Scientist: A phenylalanine on one helix stands out as the only aromatic residue at this site on sterol carrier protein 2 from the Culex pipiens complex. The binder is a nanobody, numbered sequentially along its chain.

Target: MSLKSDEVFAKIAKRLENIDPANRQVQQVYKFRITKDGKVVKNWVMDLKAVKLTESDGDAEATLIMDDEIMFAIGTGAMPAKEAMAQDKMEVEGQVELIFLLEPFIASLK

Starting design: QVQLQESGGGLVQAGGSLRLSCAASGSLAGAIMTGWYRQAPGKQREFVAISFEGGTLYAGSVKGRFTISRDNAKNTVYLQMNSLEPEDTAVYYCNVLINNVVYWGQGTQVTVSA

Computed backbone of the complex, before any changes:
């Protein structure tokens, strides 16, 4: 099934193809767990050490869990990620502080 | 460089309260995030609470019982812990994120007896 957030992850994949390895500031592994109606429908691993995005339920240092429409809103700039966290629209697991290193990367996706 | 020192831990009976403090050696004005984590014996360190510009976030197991706060004038982060349960027994660590660097405290022991 096609998800709205698939568009956001396609942008992430394209950005990673063009990343300048010499200027990488974030080298962490993140998992995005996308839900619909409270059920997980897709997992993505964004590996910023290997500079690779994979659709998989693999290992990560931090995991972000949110509804498909929330991920779409964040990835398109319609909602700040911090607002989603503050309003309980995003659940987080693992090394949660690492999520705050992502803001410049997410902002660059427009 | 920022050094963090936790205090306020100790032994408390179930149902009691403690207030943890985390004093920073420098200004917290540039901190994007401040947080508390805990590690029980034989378990992985787990997120407890974080504070950032625009909000706070709590682990489900402590929501409604714990409150994170900050006093910028004192460069100190607090964790108010109410309605403590034996399952809250752990070493509690604070951290801060400043200039893409995460700084950790050394931890303070909290023990909740039945």
């Amino acid at each position: 099934m096609s998800l709205k957030s698939d568009e956001v992850f396609a942008k992430i994949a394209k950005r990673l193809e063009n990343i300048d390895p010499a200027n990488r500031q974030v080298q962490q592994v993140y998992k995005f767990r996308i839900t619909k109606d409270g059920k997980v429908v897709k997992n993505w691993v964004m590996d910023l050490k290997a500079v690779k995005l994979t659709e998989s339920d693999g290992d990560a240092e931090a995991t972000l869990i949110m509804d498909d429409e929330i991920m779409f809103a964040i990835g398109t700039g319609a909602m700040p990620a911090k607002e989603a966290m503050a309003q309980d629209k995003m659940e987080v697991e693992g090394q949660v502080e690492l999520i705050f290193l992502l803001e410049p990367f997410i902002a660059s996706l427009k | 460089q920022v050094q963090l020192q936790e205090s306020g831990g100790g032994l408390v009976q179930a149902g009691g309260s403690l207030r943890l403090s985390c004093a920073a050696s420098g200004s917290l004005a540039g901190a994007i995030m401040t947080g508390w984590y805990r590690q029980a014996p034989g378990k992985q360190r787990e997120f407890v609470a974080i504070s950032f510009e625009g909000g706070t976030l709590y682990a489900g197991s402590v929501k409604g019982r714990f409150t994170i706060s900050r006093d910028n004038a004192k460069n100190t982060v607090y964790l108010q812990m109410n309605s403590l349960e034996p399952e809250d027994t752990a070493v509690y660590y604070c951290n801060v994120l400043i200039n893409n660097v995460v700084y950790w405290g050394q931890g303070t022991q909290v023990t909740v007896s039945a």

Colleague: That is the target's Phe100, near its Val96, Glu97 and Leu101. All structures and binding outcomes here are computed estimates, not measurements.

Scientist: Take leucine 57 to lysine in the binder's CDR2, where the leucine rests against target Val92. Is predicted binding diminished?

Colleague: No, it is enhanced, and this becomes the working design. Lys57 forms salt bridges with target Asp88 and Glu91, hydrogen-bonds to Met90's backbone and lies against Met85. A long, positive side chain probably suits this acidic patch.

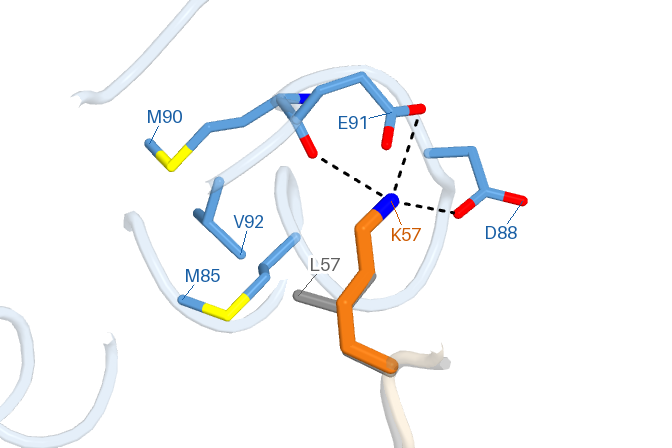
Leucine 57 to lysine, with the old side chain gray, the new one orange, and target Met85, Asp88, Met90, Glu91 and Val92 blue. Only one of the repeated predictions is pictured each time, with dashes for its possible hydrogen bonds; the description keeps to bonds found in a majority of the models.

Scientist: Next, phenylalanine 52 to leucine, plus leucine 97 to glutamine and asparagine 100 to tyrosine in CDR3. The phenylalanine covers target Lys82, Met85, Ala86 and Phe100; the others touch Leu101. Is predicted affinity enhanced?

Colleague: No, greatly diminished, with no reliable pose. Losing the ring may matter, but the changes can't be separated.

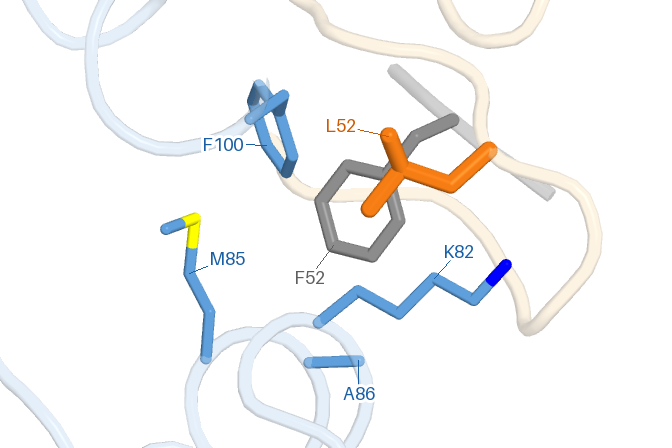
Phenylalanine 52 to leucine, with target Lys82, Met85, Ala86 and Phe100.

Scientist: What about isoleucine 50 to tyrosine, glycine 54 to phenylalanine and asparagine 100 to methionine? They contact target Val96 and Phe100, Ala86 faintly, and Leu101, respectively. How is binding's favourability affected?

Colleague: It drops sharply in the prediction. Tyr50 adds target Met85, Phe54 reaches Lys82 and Met100 keeps Leu101, but binder Phe47 loses Val92 and Lys57 loses its bond to Met90. The extra bulk may displace neighbours.

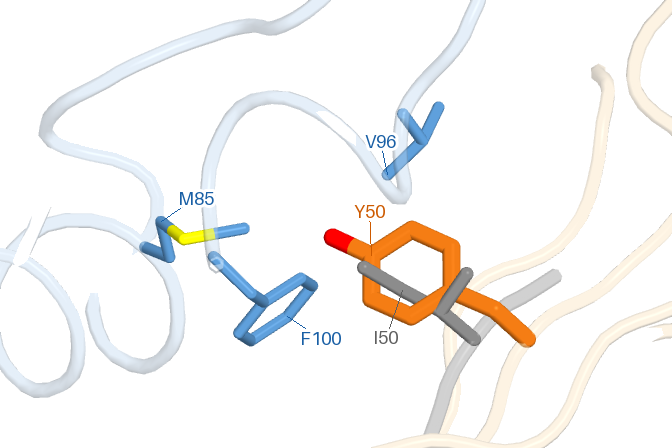
Isoleucine 50 to tyrosine, with target Met85, Val96 and Phe100.

Scientist: Consider isoleucine 32 to glutamate in CDR1, phenylalanine 52 to tryptophan and leucine 97 to methionine. The old residues meet target Phe100, the patch around Met85, and Leu101, respectively. What is the net effect?

Colleague: Essentially none is predicted, so the working design stands. Trp52 covers the same patch and Met97 adds target Glu97 and Phe100, while Glu32 only grazes Phe100. Gains and losses may cancel.

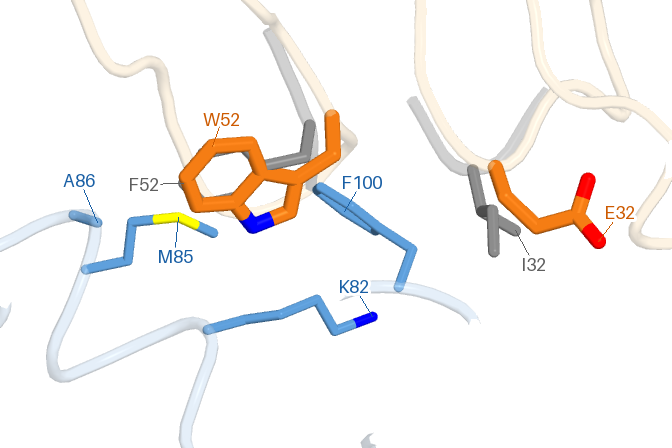
Phenylalanine 52 to tryptophan and isoleucine 32 to glutamate, with target Lys82, Met85, Ala86 and Phe100.

Scientist: Now isoleucine 50 to valine, phenylalanine 52 to leucine and leucine 97 to phenylalanine. The first two share target Phe100, and the third touches Leu101. Is binding impaired?

Colleague: Yes, severely in the prediction, and no convincing pose emerges. Shrinking two neighbours could leave target Phe100 poorly covered, though the new ring might also contribute.

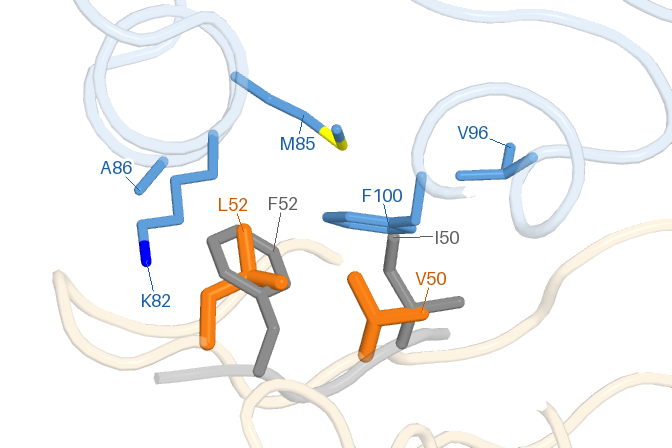
Phenylalanine 52 to leucine and isoleucine 50 to valine, with target Lys82, Met85, Val96 and Phe100.

Scientist: Take phenylalanine 52 to glycine, glycine 54 to leucine and lysine 57 to valine. These respectively cover the target's Met85 patch, brush Ala86, and pair with Asp88 and Glu91. What happens to the bound state?

Colleague: It is predicted to be strongly destabilised, with no dependable pose. Removing both the ring and the charge plausibly costs two anchors.

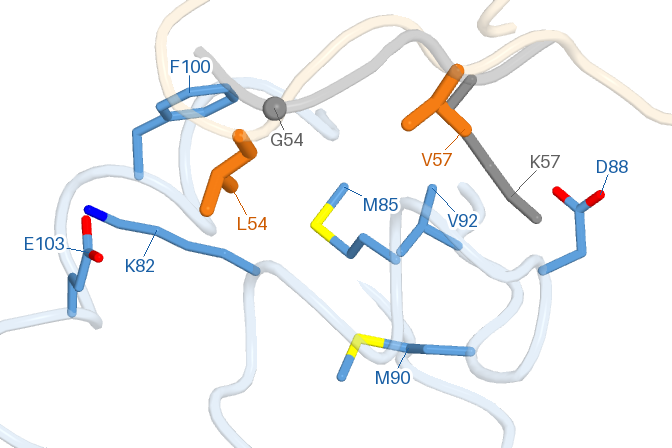
Lysine 57 to valine and glycine 54 to leucine, with target Lys82, Met85, Asp88, Val92 and Phe100.

Scientist: Then methionine 33 to leucine, phenylalanine 52 to tryptophan and leucine 97 to methionine. Met33 meets target Glu97 and Phe100, Phe52 the Met85 patch, and Leu97 meets Leu101. Is predicted binding diminished?

Colleague: No, it is enhanced, and all three carry forward. Leu33 keeps its partners, Trp52 holds target Lys82, Ala86 and Phe100, and Met97 adds Glu97. The latter two changes gave no gain alongside Glu32, so perhaps Leu33 helps, or that glutamate masked their benefit.

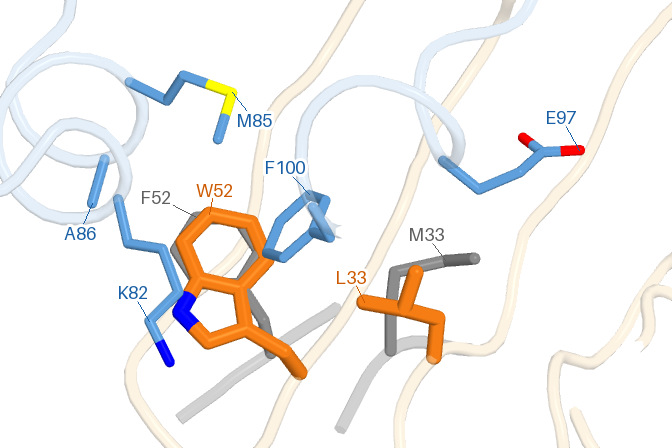
Phenylalanine 52 to tryptophan and methionine 33 to leucine, with target Lys82, Ala86, Glu97 and Phe100.

Scientist: What about leucine 33 to glutamine, threonine 56 to asparagine and methionine 97 to leucine? Leu33 touches target Glu97 and Phe100, Thr56 skims Met85 and Ala86, and Met97 spans Glu97 and Leu101. Is affinity enhanced?

Colleague: No, predicted affinity is diminished. Gln33 keeps both contacts, Asn56 stays marginal and binder Leu97 loses target Glu97. That loss, or a polar amide beside Phe100, could be responsible.

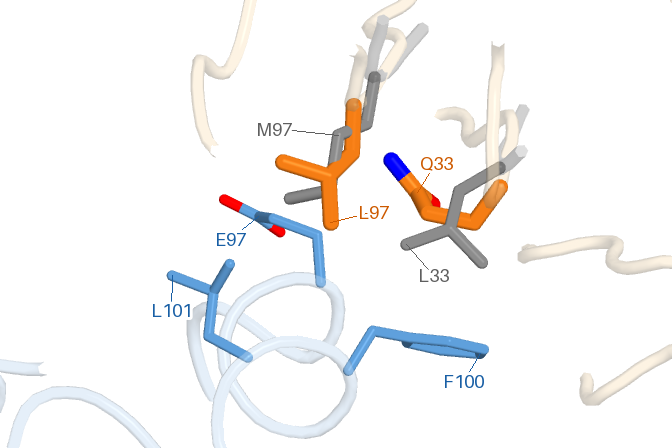
Leucine 33 to glutamine and methionine 97 to leucine, with target Glu97, Phe100 and Leu101.

Scientist: Next, leucine 33 to proline, tyrosine 58 to threonine and asparagine 100 to lysine. Leu33 sits against target Glu97 and Phe100, Tyr58 has no lasting contact, and Asn100 touches Leu101. How is binding's favourability affected?

Colleague: It goes up in the prediction, making this the working design. The changed positions keep their partners. Binder Tyr37 regains a hydrogen bond to target Glu97's backbone and Trp52 reaches Met85, while Lys57 loses a backbone bond to Met85. Proline may stiffen CDR1, but the contacts don't single out a cause.

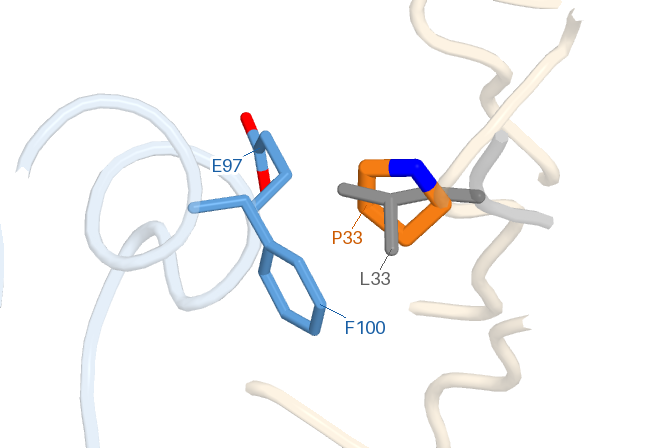
Leucine 33 to proline, with target Glu97 and Phe100.

Scientist: Consider proline 33 to alanine, threonine 56 to alanine and asparagine 95 to histidine. Pro33 meets target Glu97 and Phe100, Thr56 brushes Ala86, and Asn95 hydrogen-bonds to Glu97. What is the net effect?

Colleague: A net loss in predicted binding. Ala33 no longer reaches target Glu97, His95 touches it without a hydrogen bond, and binder Tyr37 loses its bond to that residue's backbone. A looser grip on this glutamate is the likely cost.

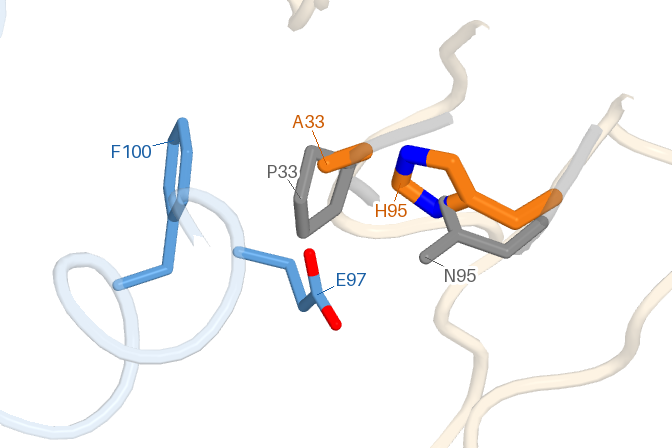
Proline 33 to alanine and asparagine 95 to histidine, with target Glu97 and Phe100.

Scientist: Now proline 33 to threonine, isoleucine 50 to glutamate and tryptophan 52 to serine. All three old residues touch target Phe100, and the first two also Glu97. Is binding impaired?

Colleague: Yes, heavily in the prediction, with no trustworthy pose. Polar groups replace the nonpolar cover over target Phe100, and Glu50 may repel Glu97.

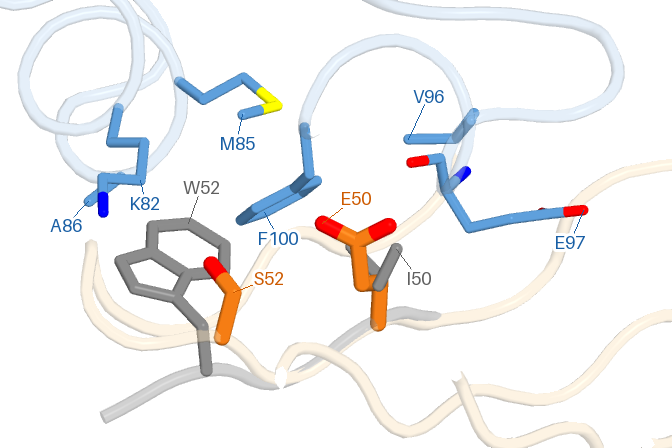
Isoleucine 50 to glutamate and tryptophan 52 to serine, overlaid on the earlier pose, with target Met85, Val96, Glu97 and Phe100.

Scientist: Take proline 33 to tyrosine alone, again at the contact with target Glu97 and Phe100. How would you characterise the bound state?

Colleague: Strongly destabilised, by prediction. Tyr33 keeps both partners, but binder Ile50 shifts off target Val96 and Glu97 towards Met85. The large ring probably crowds this spot.

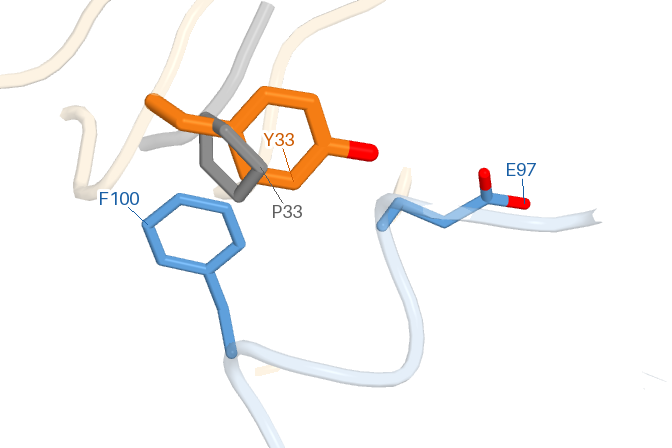
Proline 33 to tyrosine, with target Glu97 and Phe100.

Scientist: Then proline 33 to alanine, tryptophan 52 to threonine and lysine 100 to leucine. They contact target Glu97 and Phe100, the Met85 patch, and Leu101, respectively. Is predicted binding diminished?

Colleague: Yes, greatly. Binder Leu100 keeps target Leu101, but Ala33 and Thr52 retain only Phe100, which Ile50 loses. The smaller side chains seem to leave the interface underfilled.

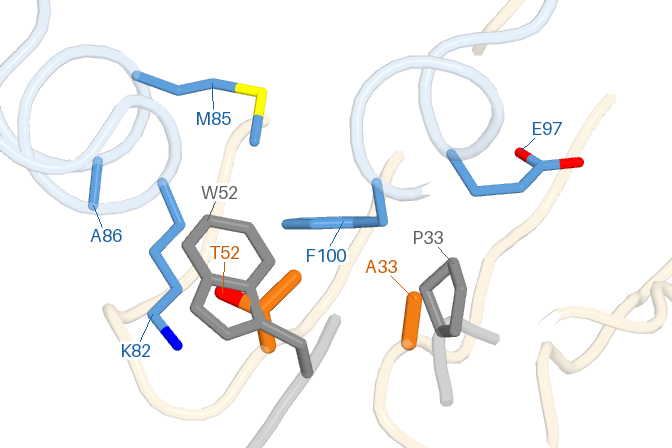
Tryptophan 52 to threonine and proline 33 to alanine, with target Lys82, Met85, Ala86, Glu97 and Phe100.

Scientist: What about isoleucine 50 to glutamine, tryptophan 52 to tyrosine and asparagine 95 to leucine? Ile50 touches target Val96, Glu97 and Phe100, Trp52 covers the Met85 patch, and Asn95 bonds to Glu97. Is affinity enhanced?

Colleague: No, predicted affinity falls steeply. Tyr52 gains backbone hydrogen bonds to target Lys82 and Ala86, but Gln50 keeps only Phe100, and Leu95 cannot hydrogen-bond to Glu97. Those losses may outweigh the new bonds.

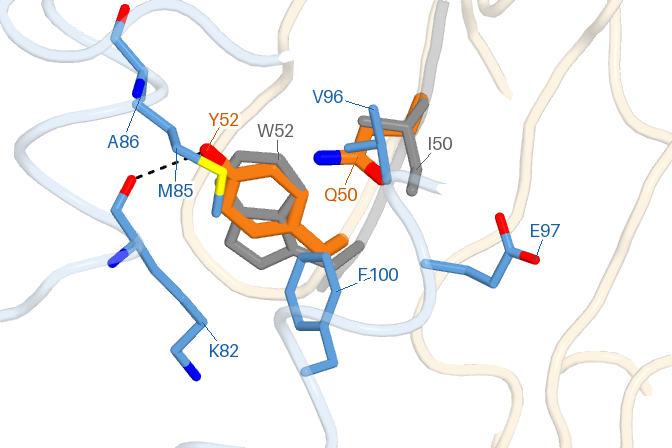
Tryptophan 52 to tyrosine and isoleucine 50 to glutamine, with target Lys82, Ala86, Val96, Glu97 and Phe100.

Scientist: Next, tryptophan 52 to methionine, asparagine 95 to arginine and methionine 97 to histidine. The tryptophan covers the target's Met85 patch, and the others engage Glu97. How is binding's favourability affected?

Colleague: It goes far down in the prediction, leaving no credible pose. Methionine lacks the broad ring, and arginine may be too long despite complementing the glutamate's charge.

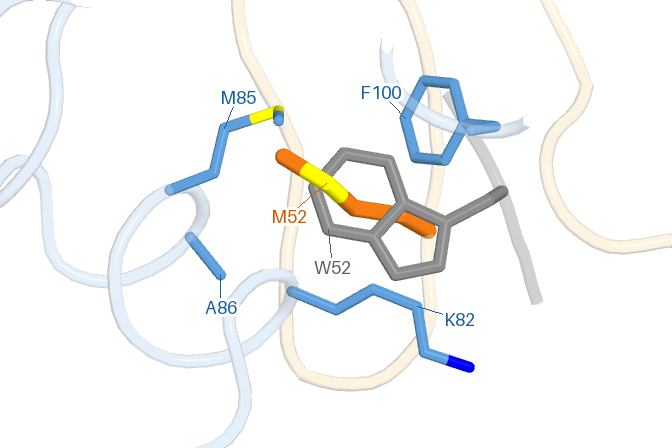
Tryptophan 52 to methionine, with target Lys82, Met85, Ala86 and Phe100.

Scientist: Consider proline 33 to glutamine, isoleucine 50 to leucine and lysine 57 to threonine. The first two touch target Glu97 and Phe100, Ile50 also Val96, and Lys57 pairs with Asp88 and Glu91. What is the net effect?

Colleague: A large predicted loss. Gln33 keeps its partners, but Leu50 retains only target Phe100, and Thr57 forms no salt bridges. Both shape and charge probably contribute.

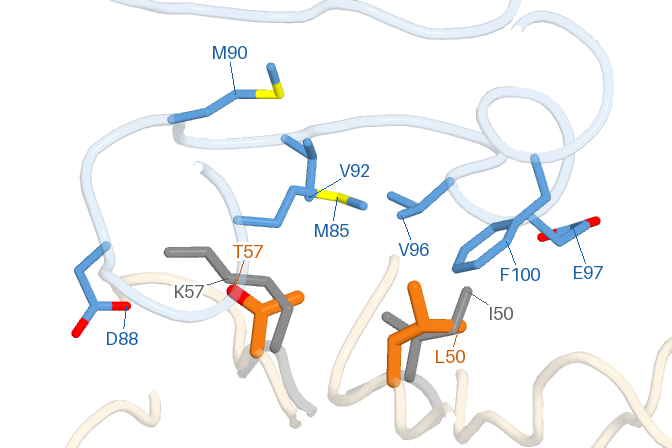
Lysine 57 to threonine and isoleucine 50 to leucine, with target Asp88, Val92, Val96, Glu97 and Phe100.

Scientist: Which design comes out best?

Colleague: The one carrying Pro33, Trp52, Lys57, Thr58, Met97 and Lys100. It is predicted to bind far better than the start, with a confidently modelled interface.

Final design: QVQLQESGGGLVQAGGSLRLSCAASGSLAGAIPTGWYRQAPGKQREFVAISWEGGTKTAGSVKGRFTISRDNAKNTVYLQMNSLEPEDTAVYYCNVMINKVVYWGQGTQVTVSA

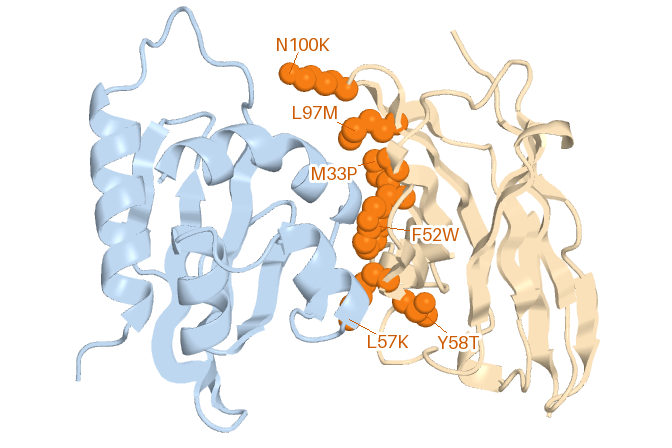
The whole final complex, with the target pale blue, the binder pale orange, and side chains differing from the start as orange spheres.

Scientist: So what does this target want from a binder?

Colleague: The predictions favour nonpolar cover for target Phe100: a compact residue such as proline at binder position 33, isoleucine at 50, and tryptophan or phenylalanine at 52. They favour Lys57 facing target Asp88 and Glu91, the only gain traced to a single change. The best design also keeps binder Tyr37 and Asn95 hydrogen-bonded to target Glu97, Phe47 against Val92 and Val96, Lys63 paired with Asp88, and Met97 against Leu101.

The predictions argue against tyrosine at binder position 33. Designs that replace Ile50 or Asn95, remove the ring at 52 or drop the charge at 57 also fare worse, though those changes always come with others.